The target is the transcriptional regulator MraZ from Gammaproteobacteria.

Target sequence: MFKGSDPINMDTKGRMAIPTRYRPLLDELCAGDLVITIDMKSTCLMLSPLPEWKKFEEKVAALPALDELAEMLSRFVVGQAKDLQVDGSGRILIPPELRGYAQLEKKLVLVGRSQRLEIWSEENWNTEREKSQATYRNMLLDRDNMSDALKNLSW

Starting minibinder sequence: NEELKEILKALKKLNKEMSKTSEYLGGKARAMGDSELFDRLFDAEMAALDAVDEVMEAVRRKMAQ

Computed backbone of the complex, before any changes:
Amino acid sequence: MFKGSDPINMDTKGRMAIPTRYRPLLDELCAGDLVITIDMKSTCLMLSPLPEWKKFEEKVAALPALDELAEMLSRFVVGQAKDLQVDGSGRILIPPELRGYAQLEKKLVLVGRSQRLEIWSEENWNTEREKSQATYRNMLLDRDNMSDALKNLSW
Amino acid sequence: NEELKEILKALKKLNKEMSKTSEYLGGKARAMGDSELFDRLFDAEMAALDAVDEVMEAVRRKMAQ
């Protein structure tokens, strides 16, 4: 569904334009209704169509109440989630608190992750991409620790 | 009030086409490695969208009267 990356600028008001290729898709999936929140694994934001967010939220609610990670997901990821609407000009306003979390400045990268989009500062995205490439090479060389599902993935 | 709805629809279409053009031109600036041109094109897009948004807001206010 969502794939590739797009260099985008954020304006001084905290707005960014959704790439035009995604606008018909977002209209069909969610009528421009989105949810934005933090990603706990990375210094970036998650941007999700509302129906996909509801599926995630149900999965989090179904997690065991005593699971510490489940409690943290509920408190921080769900608890910091905010509703957004794509405006008539195809822009969204990124909440100030979330801009601070992801260290967003003028230059951003919008990254597609199948069911969701990610919003990164350009600087943090470049750092993460370089780090991930090095880690990924080491993980491919260590097949003894690789899951069976991943070993069976054709590339 | 049907005329106002038609004007609003046309303004929304104008904004969409401006964004497509800005993305196309921004892509060319990126291919050239010209970060300053990319920034200027983005700023121009945002200013144009704001100007059209002001007109759309004025139309919506007339529709509510």
């Amino acid at each position: 569904m969502f794939k590739g990356s797009d260099p985008i600028n954020m304006d001084t008001k905290g707005r960014m334009a959704i790439p035009t290729r995604y606008r018909p898709l977002l209209d069909e999936l969610c009528a421009g209704d989105l949810v934005i929140t933090i990603d706990m694994k990375s210094t970036c934001l998650m941007l999700s169509p509302l129906p996909e967010w509801k599926k995630f939220e149900e999965k989090v609610a179904a997690l065991p109440a005593l699971d510490e990670l489940a409690e943290m997901l509920s408190r921080f990821v769900v608890g910091q989630a905010k509703d957004l609407q794509v405006d008539g000009s195809g822009r969204i306003l990124i909440p100030p608190e979330l801009r601070g979390y992801a260290q967003l400045e003028k230059k951003l990268v919008l990254v597609g992750r199948s069911q969701r989009l990610e919003i990164w500062s350009e600087e943090n995205w470049n750092t993460e991409r370089e780090k991930s490439q090095a880690t990924y090479r080491n993980m491919l060389l260590d097949r003894d620790n690789m899951s069976d599902a991943l070993k069976n993935l054709s590339w | 009030n049907e005329e106002l709805k038609e004007i609003l629809k046309a303004l929304k279409k104008l904004n969409k086409e401006m964004s497509k053009t800005s993305e196309y031109l921004g892509g060319k600036a990126r291919a050239m490695g010209d970060s300053e041109l990319f920034d200027r094109l983005f700023d121009a897009e945002m200013a144009a969208l704001d100007a059209v948004d002001e007109v759309m807001e004025a139309v919506r206010r007339k529709m509510a009267q």

All structures here are computed rather than measured, and so is every outcome, which rests on a prediction model's score for the interface.

What does M46W, in the binder's second helix, do to the starting design?

Result: M46W is predicted to bind far more weakly. The methionine lies against target D11, R15 and R91, whereas the tryptophan candidate cannot be placed on the target with confidence. A rigid, bulky ring probably fits poorly where a flexible chain sat. The starting design remains the template, the best design so far and the base for each new candidate.

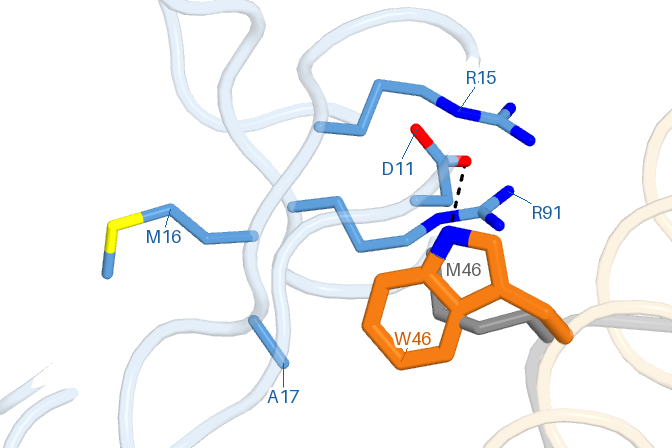
M46W beside target D11, R15, M16, A17 and R91, with the old side chain gray, the new one orange and target residues blue. Here and below, any dashes link polar atoms that lie close in one sampled model; the text counts only contacts that most of the models share.

How does D50Q, a turn further along that helix, compare?

Result: This candidate is far inferior by the score and is set aside. Binder D50 forms salt bridges with target R15 and R91, and with glutamine there is no reliable bound arrangement. A neutral amide seems unable to stand in for a negative charge between these arginines.

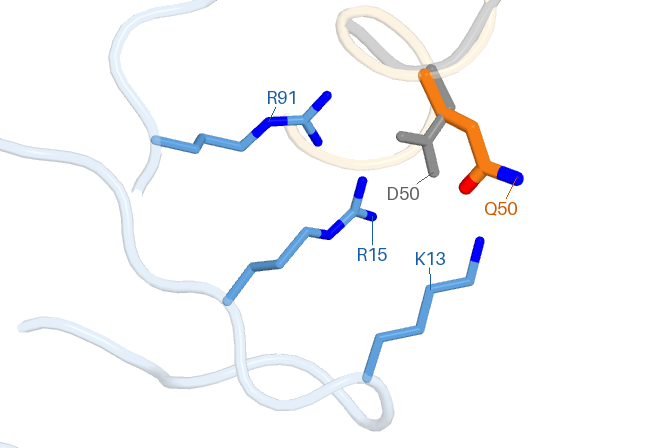
D50Q, overlaid on the template's pose, with target K13, R15 and R91.

What follows from G26R in the first helix?

Result: G26R is predicted to boost binding and joins the template. Neither residue keeps a steady contact with the target, so contacts do not explain the gain. One possibility is a firmer helix, since arginine favors that shape more than glycine does.

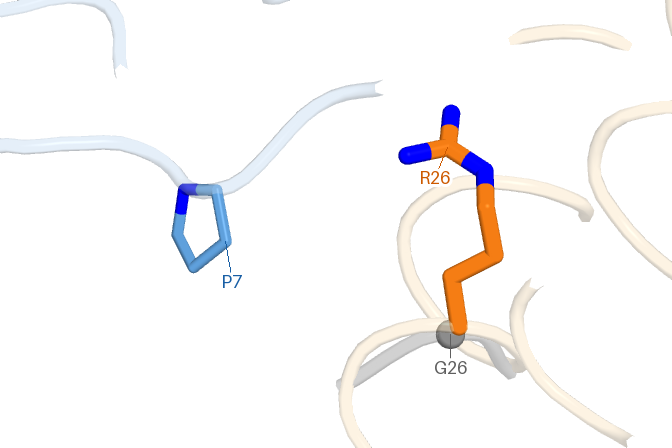
G26R with target P7.

Does A58E, late in the second helix, make a difference?

Result: A58E is about level with the template by the score and is not kept. Neither alanine nor glutamate engages the target here, which may be why the added charge matters little.

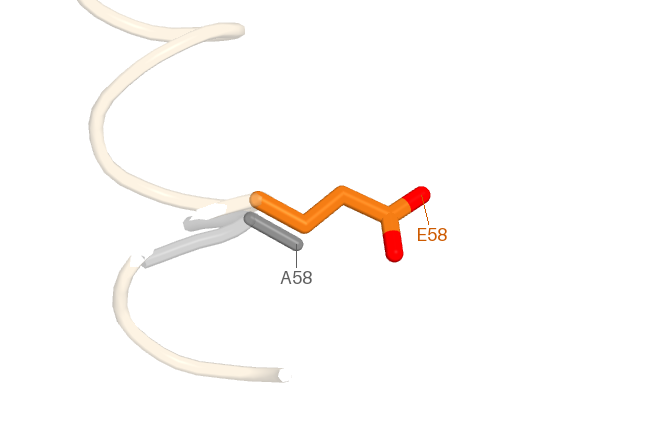
A58E, with no target residue close enough to draw.

What happens with E23L/R30S in the first helix?

Result: The pair is expected to make a much weaker binder and is dropped. Binder E23 rests against target P19 and T20 and hydrogen bonds to T20, including its backbone. Leucine retains only the P19 contact. Binder R30 leans on target P7, which serine hardly reaches. The lost hydrogen bonds are a plausible cause, but this candidate cannot separate the mutations.

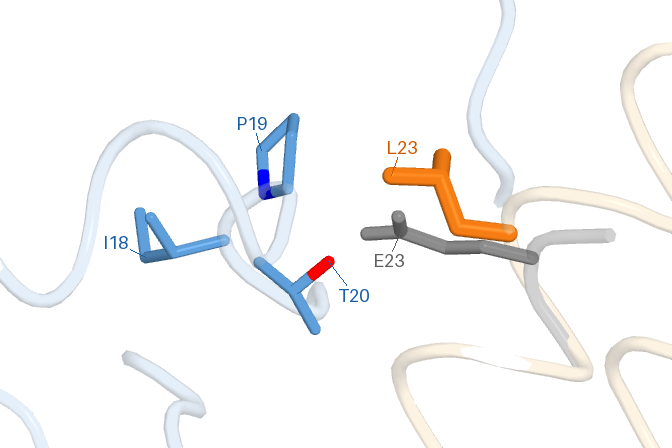
E23L with target I18, P19 and T20.

How does N15Y/F38G, with a mutation in each helix, fare?

Result: It is predicted to diminish binding sharply, so the template stands. Binder N15 hydrogen bonds to target S89, and binder F38 sits against target N9. The candidate has no dependable placement. Tyrosine could crowd the S89 loop, while glycine removes a packing ring and may loosen the helix. Either or both could be responsible.

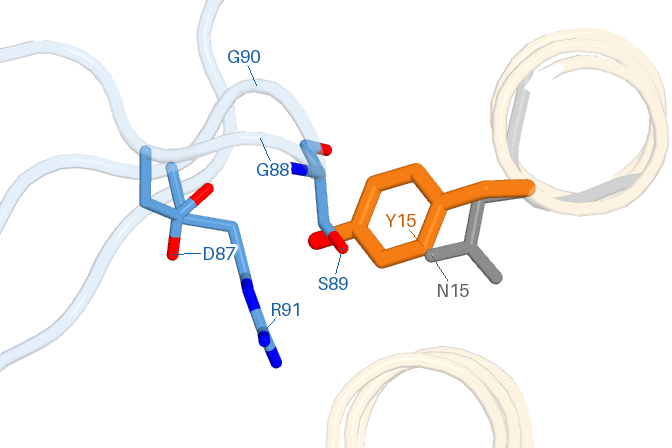
N15Y, overlaid on the template's pose, with target D87, G88, S89, G90 and R91.

What is the effect of F42S in the second helix?

Result: F42S is predicted to bind more tightly and is carried forward with G26R. Phenylalanine covers target N9, M10 and D11, while serine touches only N9. Elsewhere, binder F38 now reaches target P7, and binder M46 gains a backbone hydrogen bond with target R91. Removing the ring may let the helix settle better against the target, so a residue with broad contacts can still be in the way.

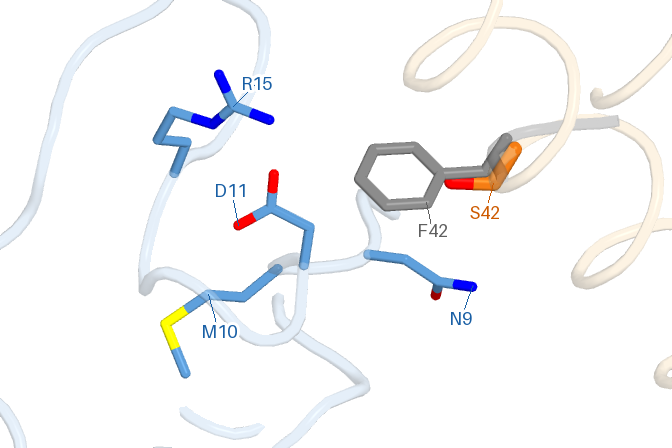
F42S with target N9, M10, D11 and R15.

What do the neighboring first-helix mutations N15Q/K16L bring?

Result: This candidate is superior by the score, and both mutations enter the template. Binder Q15 rests against target S89 in place of the asparagine's hydrogen bond. Binder K16 only grazed target T20 and R23, whereas leucine packs against T20, perhaps suiting its methyl group. Binder D53 also loses a hydrogen bond to target S89 and its closeness to the like-charged target D87. Neither mutation can be credited alone.

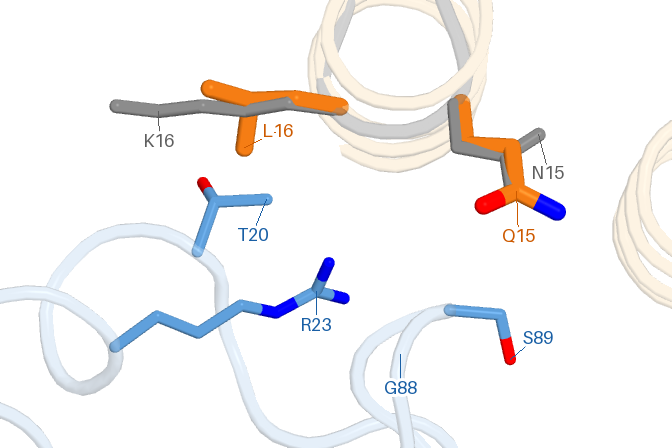
N15Q/K16L with target T20, R23, G88 and S89.

Where does E23K/R26M stand against this template?

Result: It is expected to be a weaker binder and is not adopted. Binder K23 gives up the glutamate's hydrogen bonds to target T20. It forms a salt bridge with target D6, but also comes near the positive target R21. Binder M26 lacks the arginine's faint touch on target P7, and the hydrogen bond from binder S19 to target R23 disappears. The contacts point toward position 23 without isolating it.

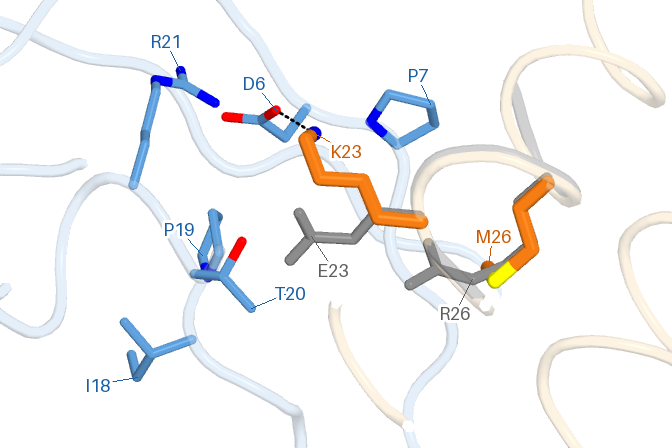
E23K/R26M with target D6, P7, I18, P19, T20 and R21.

What comes of D43H in the second helix?

Result: Predicted binding is essentially unchanged, and the template keeps D43. The aspartate forms a salt bridge with target K106, while histidine makes no lasting contact. This ion pair appears dispensable, possibly because water competes well for a lysine on a loop.

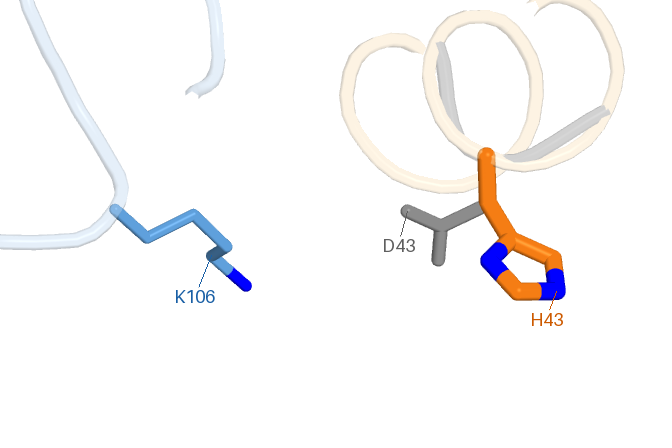
D43H with target K106.

How does the binder respond to E23W/D50E?

Result: The candidate is predicted to bind much more weakly and is discarded. Binder W23 spreads over target D6, I8, P19 and T20 but makes no hydrogen bond to T20. Binder E50 pairs with target K13 and R15, leaving R91. Binder L16 also loses target T20, binder R30 loses a salt bridge with target E122, and binder M46 loses its backbone hydrogen bond with R91. Binder D53 again approaches target D87. The larger side chains may shift the whole interface, though their shares are unknown.

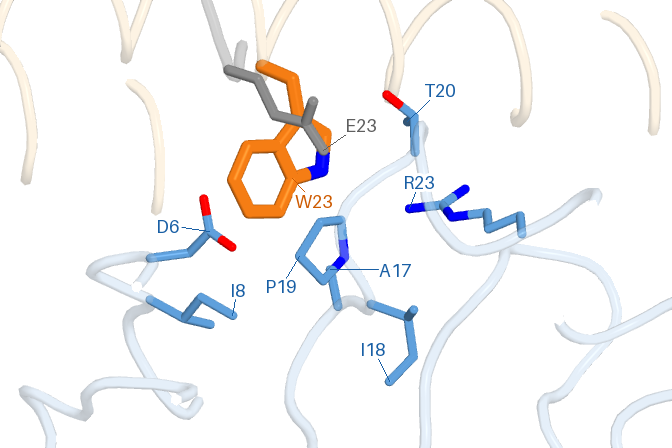
E23W with target D6, I8, A17, I18, P19, T20 and R23.

What does E23A do by itself?

Result: E23A is inferior by the score, so glutamate stays. Alanine loses the hydrogen bonds and packing at target T20, and binder S19 lets go of target R23. Because alanine adds neither bulk nor charge, the loss suggests that the glutamate's own contacts are valuable.

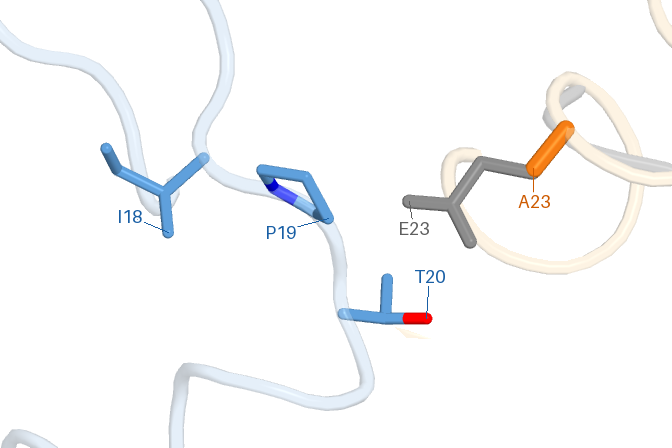
E23A with target I18, P19 and T20.

Does R30H, near the end of the first helix, alter the prediction?

Result: R30H is expected to bind about as well as the template and is not taken up. Histidine still lies against target P7 but lacks the salt bridge to target E122. The bond between binder S19 and target R23 goes too, so neither polar contact seems essential.

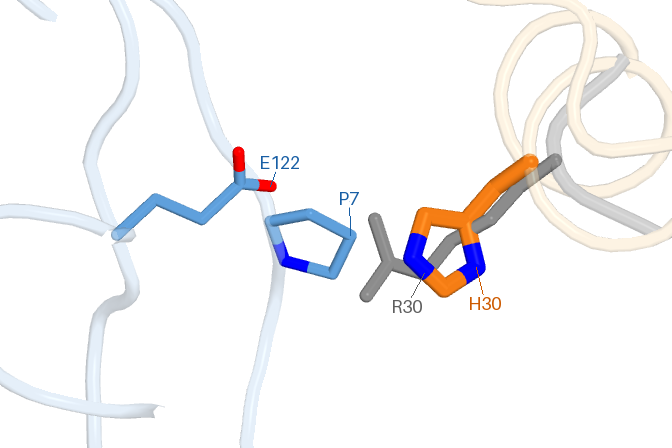
R30H with target P7 and E122.

What about R26Y, a turn earlier?

Result: The score hardly moves, and R26 is retained. Arginine just brushes target P7, and tyrosine holds no steady contact. Binder R30 again loses its bridge to target E122. This fits the idea that the earlier gain at position 26 comes from replacing glycine.

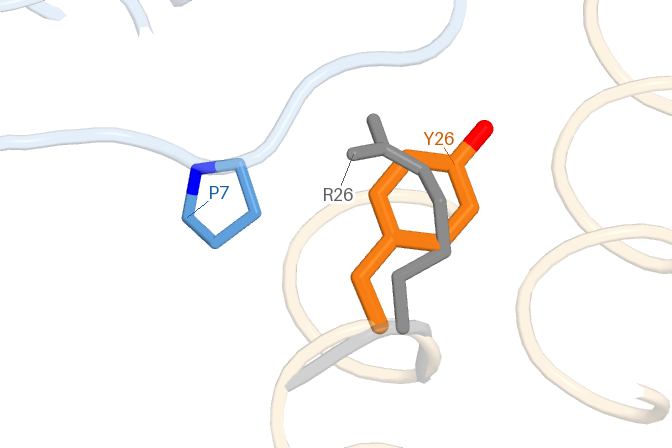
R26Y with target P7.

How does S42D in the second helix compare with the template?

Result: S42D is predicted to diminish binding, and serine stays. Both residues sit against target N9, so the contacts give no clear reason. Aspartate may pay a price for bringing a charge into the interface, particularly near the acidic target D11.

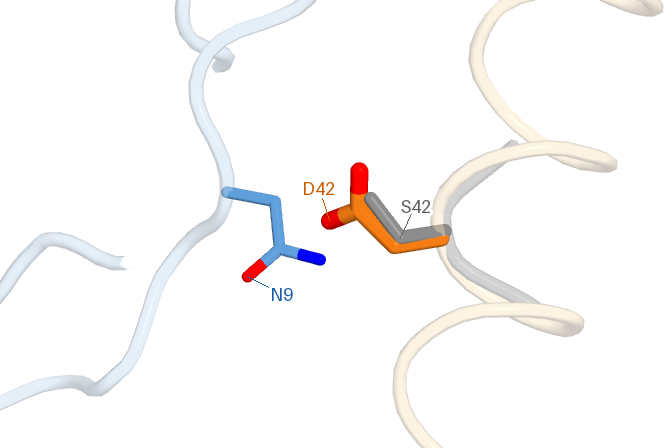
S42D with target N9.

What happens when E23K is made alone?

Result: It is far inferior by the score and is rejected. Lysine again exchanges the hydrogen bonds to target T20 for a salt bridge with target D6, close to the like charge of target R21. The links from binder S19 to target R23 and from binder R30 to target E122 are lost. Repulsion may explain why lysine fares worse than alanine. The drop is also larger than with E23K/R26M, suggesting that R26M softens it, although the contacts do not show clearly how.

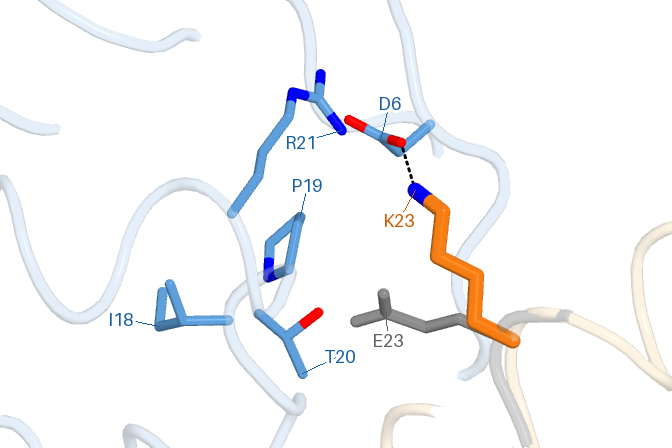
E23K with target D6, I18, P19, T20 and R21.

What is the outcome of D39H in the second helix?

Result: D39H is expected to give a weaker binder, leaving the template as it is. Binder D39 hydrogen bonds to target N9 and forms salt bridges with target K106 and K107. Histidine keeps only the N9 bond. Binder S42 gains a hydrogen bond to N9, while binder F38 loses its packing there. Unlike position 43, this position seems to need its negative charge facing the lysines.

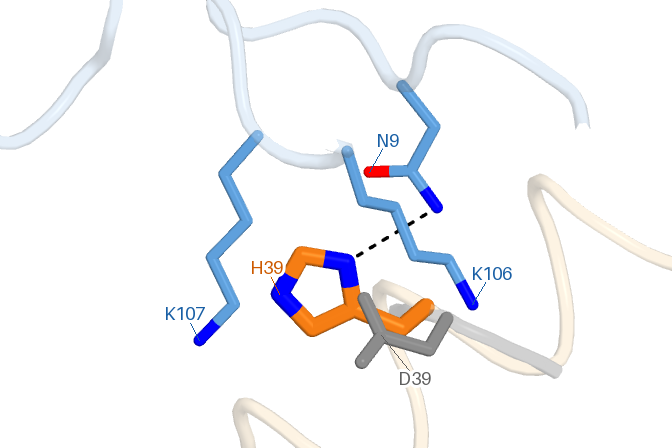
D39H with target N9, K106 and K107.

How does E23D/R30H perform?

Result: It is comparable to the template by the score and is not carried forward. Binder D23 reproduces the glutamate's packing and hydrogen bonds at target T20. As with R30H alone, the contact with target P7 survives while the links to target E122 and R23 go. Since R30H alone changes little, the shorter acid appears to be an adequate substitute.

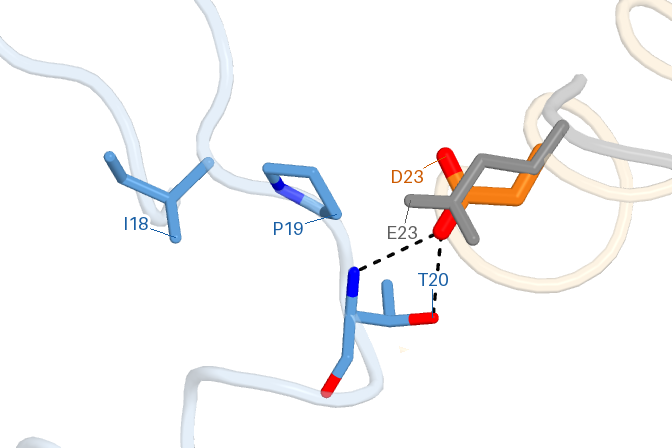
E23D with target I18, P19 and T20.

The best design overall carries N15Q/K16L/G26R/F42S. It is far superior to the starting design by the score, and its interface is modelled with confidence.

Final sequence: NEELKEILKALKKLQLEMSKTSEYLRGKARAMGDSELFDRLSDAEMAALDAVDEVMEAVRRKMAQ

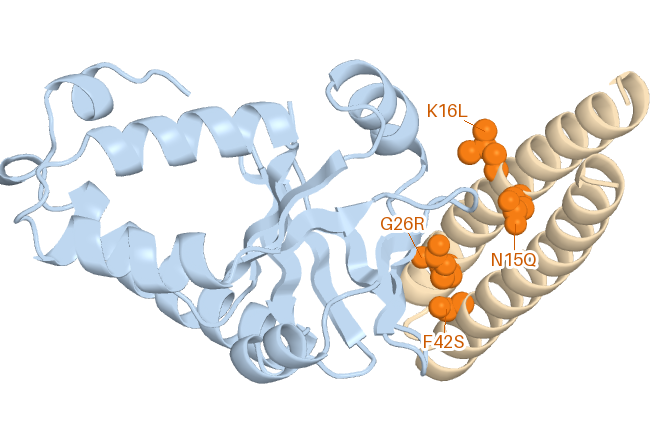
The whole final complex, with the target pale blue, the binder pale orange and side chains that differ from the start as orange spheres.

The predictions favor a binder that meets MraZ with well-placed acidic side chains. On the first helix, position 23 calls for glutamate or aspartate to hydrogen bond with target T20 and its backbone. On the second, aspartate is preferred at 39, facing target K106 and K107, and at 50, facing target R15 and R91. Salt bridges are not all equal, since those from binder positions 30 and 43 can each go at little predicted cost.

Around these acids, the predictions favor flexible methionine at binder position 46, against target D11, R15 and R91, and small, neutral serine at 42, beside target N9. Binder Q15 and L16 are favored as a pair, against target S89 and T20. At binder position 26, arginine is preferred to glycine, and tyrosine serves about as well. Binder F38, L49 and D53 also line the modelled interface, but none is tested alone.

The changes to avoid in the binder are a bulky ring at 42 or 46, an acid at 42, loss of the acid at 23, 39 or 50, and especially a positive charge at 23.